# A helical minibinder against RelE

The target is the addiction module toxin RelE: MVTEWSIETYETSGGSKPVDEFIQKQQPKTIAKIIHHNILLRQYGNRLGMPHAKNLGSGLFELRIRGKEEIRIFYCFKQKTVFLLHAFKKQTRKTPQRELEVALKRIEELLT

The starting binder is: EDKSEKEEAEELMDIVAEIIAKVYKKNFNASTEEIKKALFEEAKKLGISKAKIKELFAMFGIMDEDDEDEALKKAKKVLKEAQ

A model of the two together, with the target as the first chain:
């Protein structure tokens, strides 16, 4: 059996899963790109680096789906599980502070 | 080389993307091997070999690199090798 990292998505206290909802709303080509990158993340875990992933510090990582659409998925690690915290379409070259703040709040919840 | 070949490759990539999206929606937490198996099952219905669908799926990772046209060139090559 090949050992892979588990992927989980952040779940709100109300039971919704915002990252899952984000992915399901995308066009099929975009979904396919995201799934391919999630497979890379399952295979490499914390070894996944540029150009696919970026370490943002403080335990936070950014999965980078590039191309004509720019998608970012913030994630962190807890034991052997990758937690996808927040996903968004990048409209500017710099990540908006509000997107980062969402992920930071969610990672704090997971680690406490 | 023509516009029609580019259009055919683009349409095939759209079809493959639909298959991938369908597999994901049915089994969102599937392992890599489970995703591959499901892709092979759907591709078999379309007469696409396991090797070809696997390479076509990998094209979505390559589309990140710089150039959608490069990914389409590789998809066209994969289709030609299946004939």
């Amino acid at each position: 059996m090949v050992t892979e990292w588990s992927i989980e998505t952040y779940e709100t206290s109300g039971g919704s899963k915002p990252v899952d909802e984000f992915i399901q709303k995308q066009q099929p080509k975009t979904i396919a790109k995201i799934i391919h990158h999630n497979i890379l993340l399952r295979q490499y875990g914390n070894r996944l680096g540029m150009p696919h992933a970026k370490n943002l510090g403080s335990g936070l990582f950014e999965l980078r789906i590039r191309g004509k659409e720019e998608i970012r998925i913030f994630y962190c690690f807890k034991q052997k599980t990758v937690f996808l915290l927040h996903a968004f379409k990048k409209q500017t070259r710099k990540t908006p502070q509000r997107e980062l703040e969402v992920a930071l709040k969610r990672i704090e919840e997971l680690l406490t | 080389e023509d516009k029609s070949e580019k259009e055919e490759a683009e349409e095939l990539m759209d079809i493959v993307a639909e298959i991938i999206a369908k597999v994901y929606k049915k089994n969102f937490n599937a392992s890599t091997e489970e995703i591959k198996k499901a892709l092979f099952e759907e591709a078999k219905k379309l007469g696409i070999s396991k090797a070809k669908i696997k390479e076509l799926f990998a094209m979505f990772g390559i589309m990140d690199e710089d150039d959608e046209d490069e990914a389409l060139k590789k998809a066209k090559k994969v289709l030609k090798e299946a004939q």

All structures and binding effects here, however plausible, are computed predictions rather than measurements.

## The binder's helices on the hydrophobic face

Carrying Thr32Met/Ile35Gln, the binder is predicted to attach as firmly as the template, the best design so far. In helix 2, Met32 gives up threonine's hydrogen bonds to target Glu4 but lies against RelE's Glu4, Ile39 and Arg42, while Gln35 loses touch with target Ile39. The changes may offset each other, and the template stays.

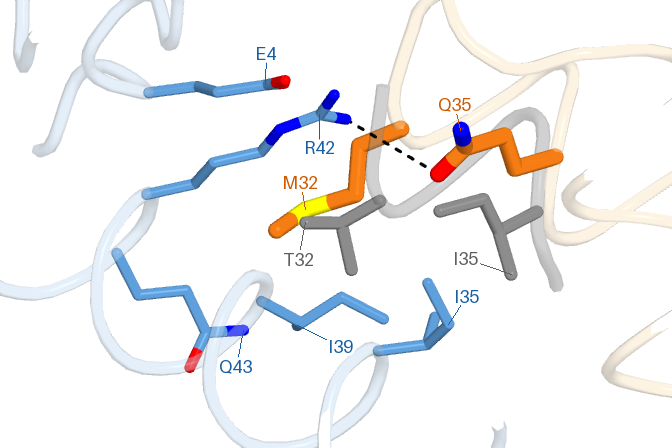
Thr32Met/Ile35Gln near target Glu4, Ile39 and Arg42, with old side chains gray, new ones orange and target residues blue. Each close-up shows one of several predicted models, with close polar atoms joined by dashes; the text goes by what most predictions agree on, which may be fewer bonds.

The computed binding call for Tyr24Leu/Thr32His is a large loss. No reliable pose emerges. In the template, Tyr24 of helix 1 covers target Ile23, Ile31 and Ile35, a greasy patch that leucine may be too short to span, though His32 could share the blame.

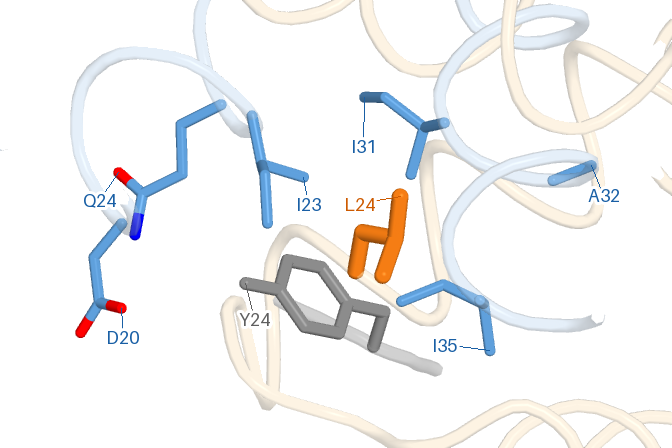
Tyr24Leu, overlaid on the earlier pose, near target Ile23, Ile31 and Ile35.

With Ile35Lys/Phe60Tyr, the binder is expected to grip worse. Its placement becomes uncertain. Lysine puts a charge where isoleucine meets target Ile39, and tyrosine adds a hydroxyl to the helix 3 ring lying against target Lys29, Ala32 and Lys33. Either could be costly to bury.

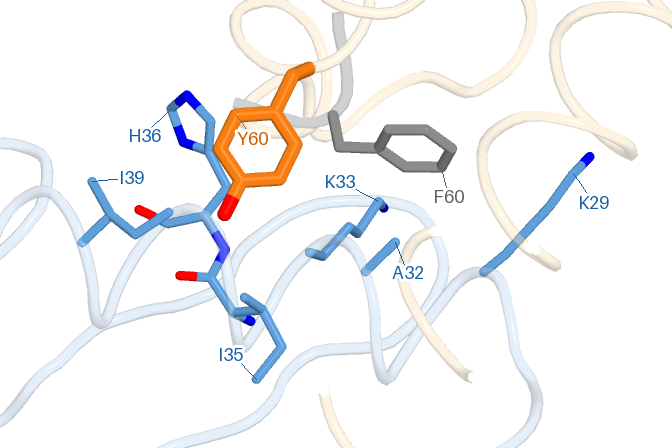
Phe60Tyr, overlaid on the earlier pose, near target Lys29, Ala32 and Lys33.

## Helix 1 and the loops around the interface

The Ala17Ser/Asp64Gln mutant's modelled grip is about as tight as before. Serine, nearly as small as alanine, still fits against target Pro28 and Lys29, and Gln64 reaches from its loop to target His36. The pose shifts, however, and binder residues 21, 24 and 32 each lose a nonpolar contact.

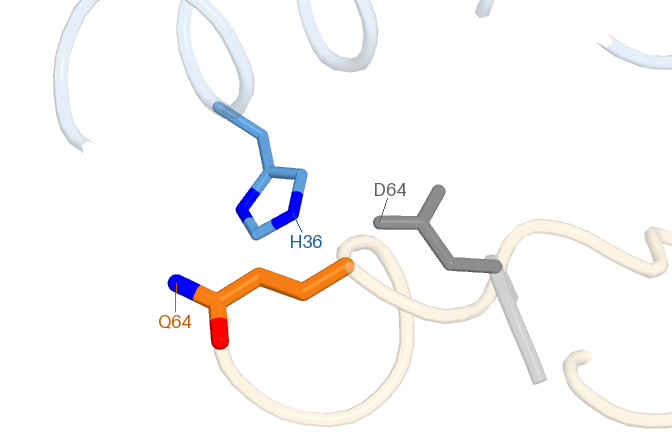
Asp64Gln beside target His36, with the old binder overlaid on the new pose.

Carrying Glu18Lys/Ala30Gly, the binder should attach with about equal firmness, by prediction. Lys18 rests on target Pro28 just as glutamate does, suggesting that charge matters little there. The Gly30 backbone gains a hydrogen bond to target Arg42, and binder Phe60 meets target His36, without evident benefit.

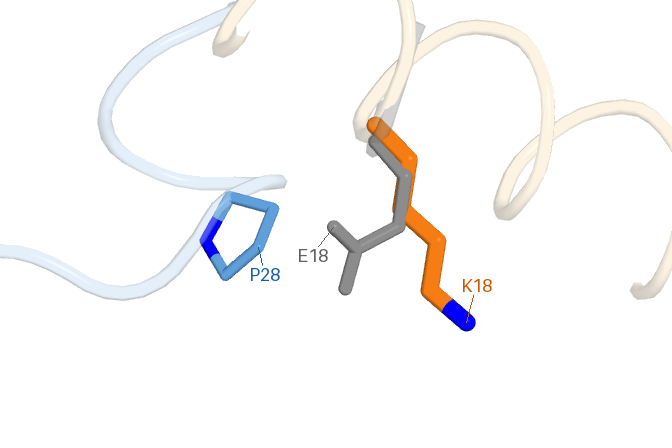
Glu18Lys beside target Pro28.

For Asp14Trp/Phe28Asn, the predicted call is a large loss. The mutant finds no dependable pose. Tryptophan cannot form Asp14's salt bridge to target Lys29, and asparagine replaces the loop's ring against target Thr9 and Asp20 with a small polar group. The two effects cannot be separated.

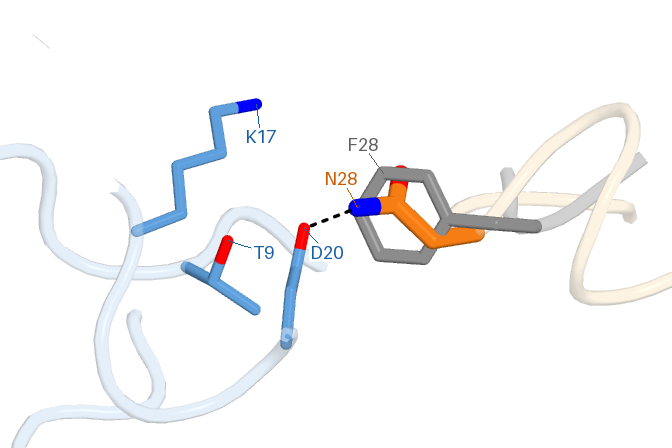
Phe28Asn near target Thr9, Lys17 and Asp20.

With Ala30Asn/Ser31Met, the modelled binder grips about the same. Asn30 loses alanine's marginal contact with target Arg42, while Met31 reaches target Ile35 and Asn38, where serine only grazes target Glu4. The added contact brings no net advantage.

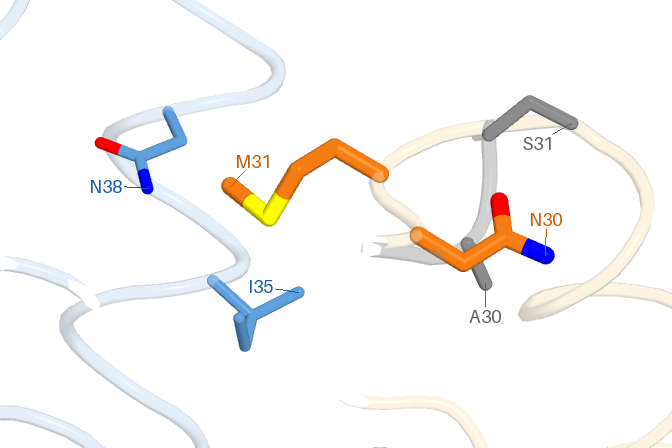
Ala30Asn/Ser31Met near target Ile35 and Asn38, with the old binder overlaid on the new pose.

The Ala17Tyr/Tyr24Leu mutant's predicted grip is far looser than before. No clear pose results. Both mutants with Leu24 fare badly, which casts suspicion on losing the ring over RelE's isoleucines, but Tyr17 may also crowd target Pro28 and Lys29.

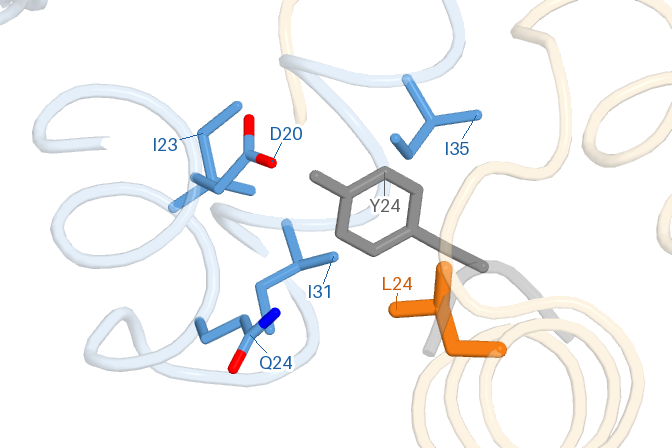
Tyr24Leu, overlaid on the earlier pose, among target Ile23, Ile31 and Ile35.

Carrying Gly61Tyr/Asp64Met, the binder is expected to attach about as firmly. Tyr61 finds no lasting partner, while Met64, like Gln64 earlier, meets target His36 in a shifted pose. Binder Met63 gains target Lys29 as binder Thr32 loses target Ile39, so contacts seem merely to be traded.

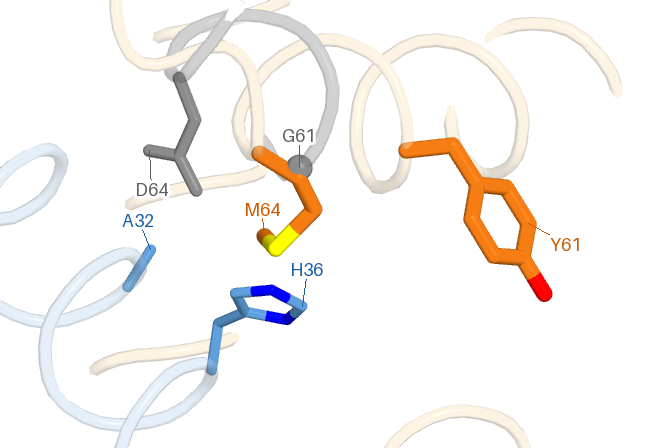
Gly61Tyr/Asp64Met near target Ala32 and His36, with the old binder overlaid on the new pose.

The computed call for Ala17Ile/Glu68Leu is a large loss. The binder has no well-defined placement. Leucine removes the salt bridge from helix 4 to target Lys68, and isoleucine adds bulk against target Pro28 and Lys29. With serine tolerated and both bulkier residues in poor mutants, position 17 probably has little room.

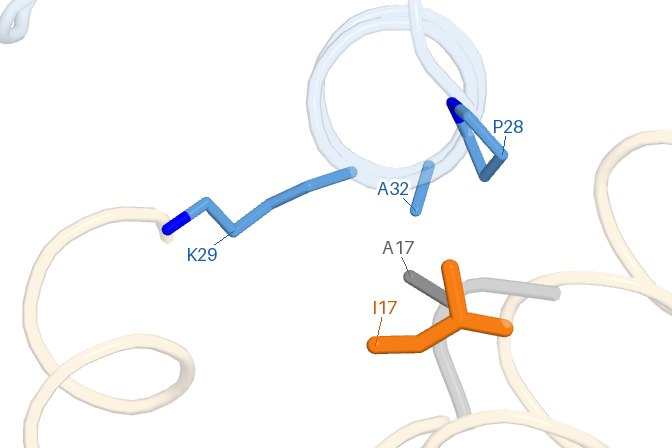
Ala17Ile near target Pro28, Lys29 and Ala32.

With Tyr24Arg/Asn29Gly, the binder is predicted to grip far worse. Its pose is unresolved. Arginine brings a charge to the isoleucine patch that Tyr24 covers, plausibly a poor match, and glycine may loosen the loop where Asn29 brushes target Ile7 and Arg42.

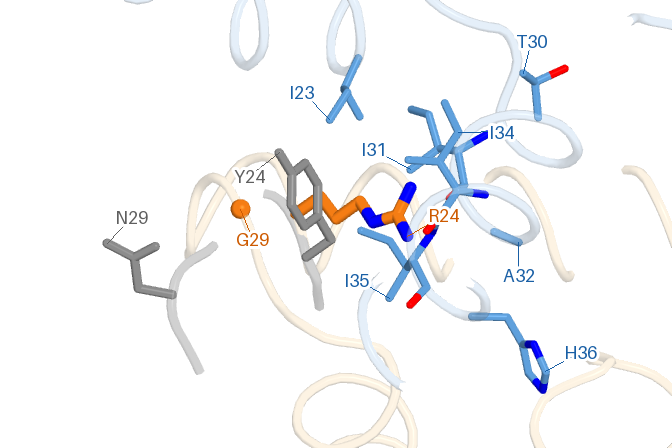
Tyr24Arg/Asn29Gly, overlaid on the earlier pose, near target Ile23, Ile31 and Ile35.

## Helix 2 and the loop facing RelE's Arg66

The Thr32Leu/Asp66Gly mutant's modelled grip is tighter than before, and it becomes the template. Leu32 forfeits the hydrogen bonds to target Glu4 and only skims target Ile39. Gly66 lightly meets target Arg66 and Gly67, where aspartate has no steady partner. These contacts hardly explain the gain, but elsewhere binder Phe60 reaches target His36 and binder Glu68 forms a salt bridge with target Lys33. Glycine may let the loop settle differently.

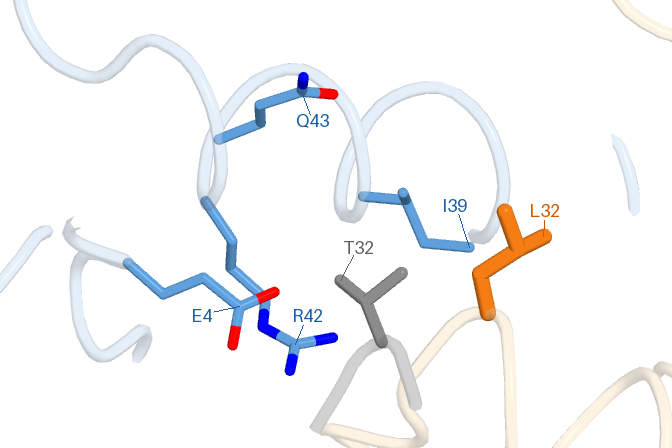
Thr32Leu near target Glu4, Ile39 and Arg42.

Carrying Ala30Ser/Gly66Glu, the binder is predicted to attach less firmly. Ser30 keeps the backbone hydrogen bond that Ala30 now makes to target Arg42, and Glu66 adds a salt bridge to target Arg66, so the contacts do not account for the loss. An exposed ion pair often earns little, and glycine's flexibility may be worth more.

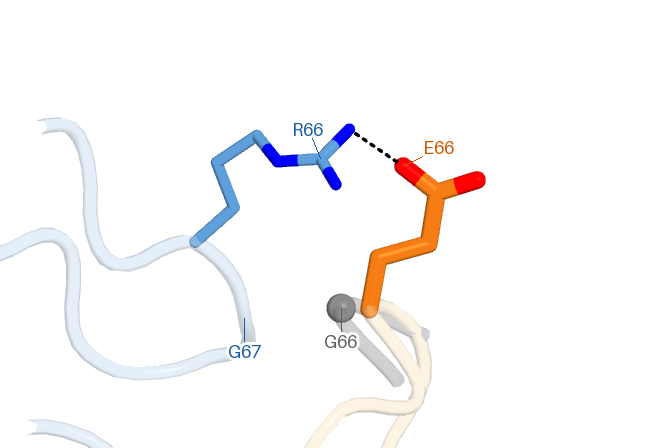
Gly66Glu beside target Arg66 and Gly67.

## Helix 1, its following loop and helix 4

The predicted call for Phe28Tyr/Ala71Leu is a large loss. No trustworthy pose is found. In this template, Phe28 nestles against target Ile7, Thr9 and Leu84, where an added hydroxyl may lack room or a partner. Ala71, in helix 4, has no steady contact with RelE.

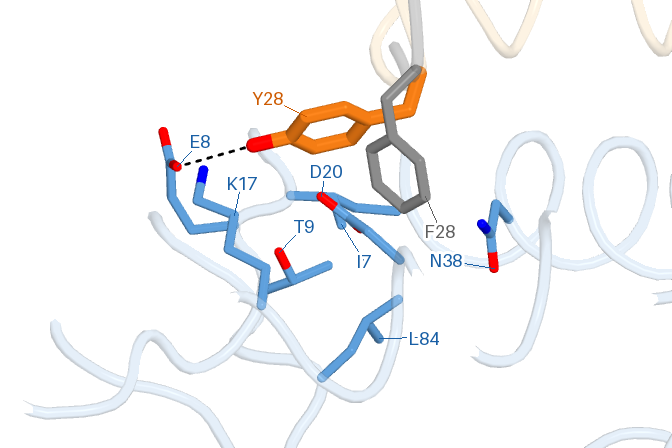
Phe28Tyr near target Ile7, Thr9 and Leu84.

With Tyr24Asn/Phe28Lys, the binder is expected to grip far worse. It lacks a convincing pose. The template's Tyr24 now also touches target Gln24 and hydrogen-bonds to the backbone of target Asp20. Asparagine is probably too short and polar to do this while covering the isoleucines, and Lys28 brings a charge to a largely nonpolar site.

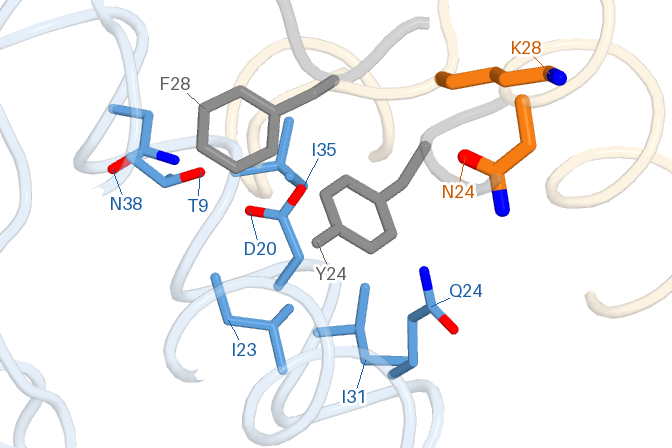
Tyr24Asn/Phe28Lys, overlaid on the earlier pose, near target Thr9, Asp20, Ile23, Ile31 and Ile35.

The Ile20Val/Ala71Leu mutant's computed grip is far tighter than before, making it the new template. Val20 keeps isoleucine's contacts with target Ala32 and Ile35, and Leu71 just brushes target Lys29 and Lys33. Binder Asn29 gains a hydrogen bond to target Arg42, while binder Asp14 loses its salt bridge to target Lys29. The smaller valine may let helix 1 seat better, though neither replacement can be credited alone. Leu71 is evidently acceptable here, which points to Tyr28 as the trouble in the earlier pairing.

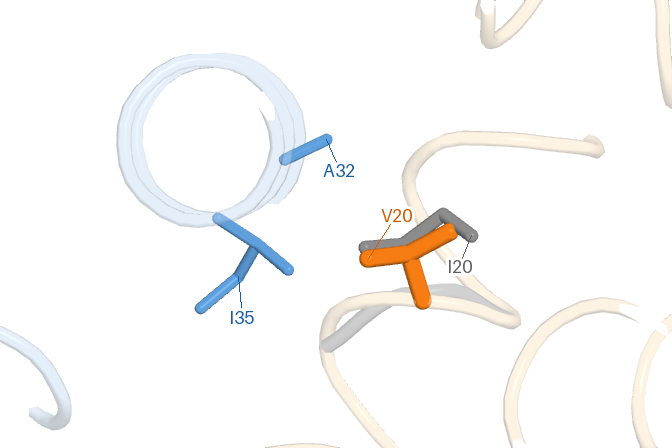
Ile20Val against target Ala32 and Ile35.

Carrying Phe28Val/Ala30Ile, the binder is predicted to attach more firmly, and both replacements are kept. Val28 retains contact with target Thr9, leaves target Ile7 and gains a backbone hydrogen bond to target Asn38. Ile30 exchanges the backbone bond to target Arg42 for light contacts with RelE's Ile35, Ile39 and Arg42. Binder Asn29 now meets target Ile7, and binder Lys26 meets target Gln24. Valine fares better than the asparagine, tyrosine and lysine tried in earlier templates, suggesting that position 28 needs nonpolar character more than a ring.

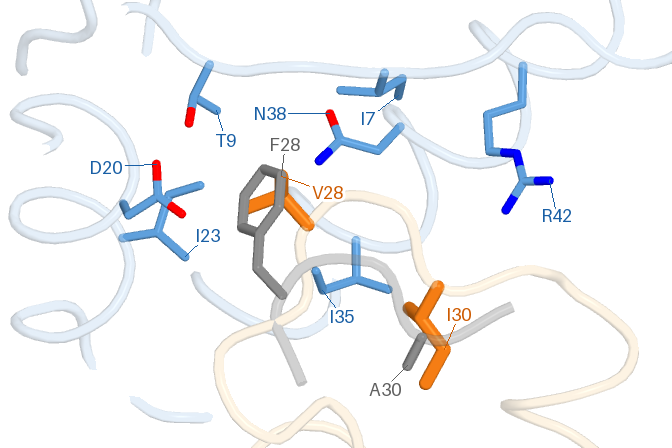
Phe28Val/Ala30Ile near target Ile7, Thr9, Ile35, Asn38 and Arg42.

## What RelE asks of a binder

The best design carries Ile20Val/Phe28Val/Ala30Ile/Thr32Leu/Asp66Gly/Ala71Leu and is predicted to bind far better than the start, with a confidently modelled interface: EDKSEKEEAEELMDIVAEIVAKVYKKNVNISLEEIKKALFEEAKKLGISKAKIKELFAMFGIMDEGDEDELLKKAKKVLKEAQ

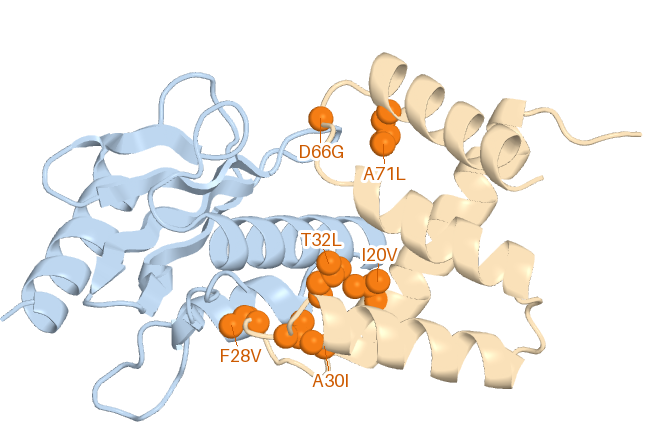
The final complex, with RelE pale blue, the binder pale orange and side chains that differ from the start as orange spheres.

The predictions favor nonpolar cover for RelE's Ile23, Ile31, Ala32, Ile35 and Ile39. Binder helix 1 supplies much of it, with small residues at 17 and 21 against target Pro28, valine at 20 and tyrosine at 24. Every mutant lacking Tyr24 fares far worse, although each carries a second replacement. Binder Leu32, Ile35 and Phe60 extend this cover, and Phe60 and Met63 lie against target His36.

At the edges, the models favor a compact nonpolar residue at binder position 28, glycine at 66 and backbone hydrogen bonds to RelE's Ile7, His36, Asn38, Arg42 and Arg66. Binder positions 18, 30 and 64 accept varied side chains. The predictions argue against bulk at 17, polar groups at 28, charge on the hydrophobic face and reliance on salt bridges, since one is added in a mutant modelled as weaker and another is lost in the largest gain.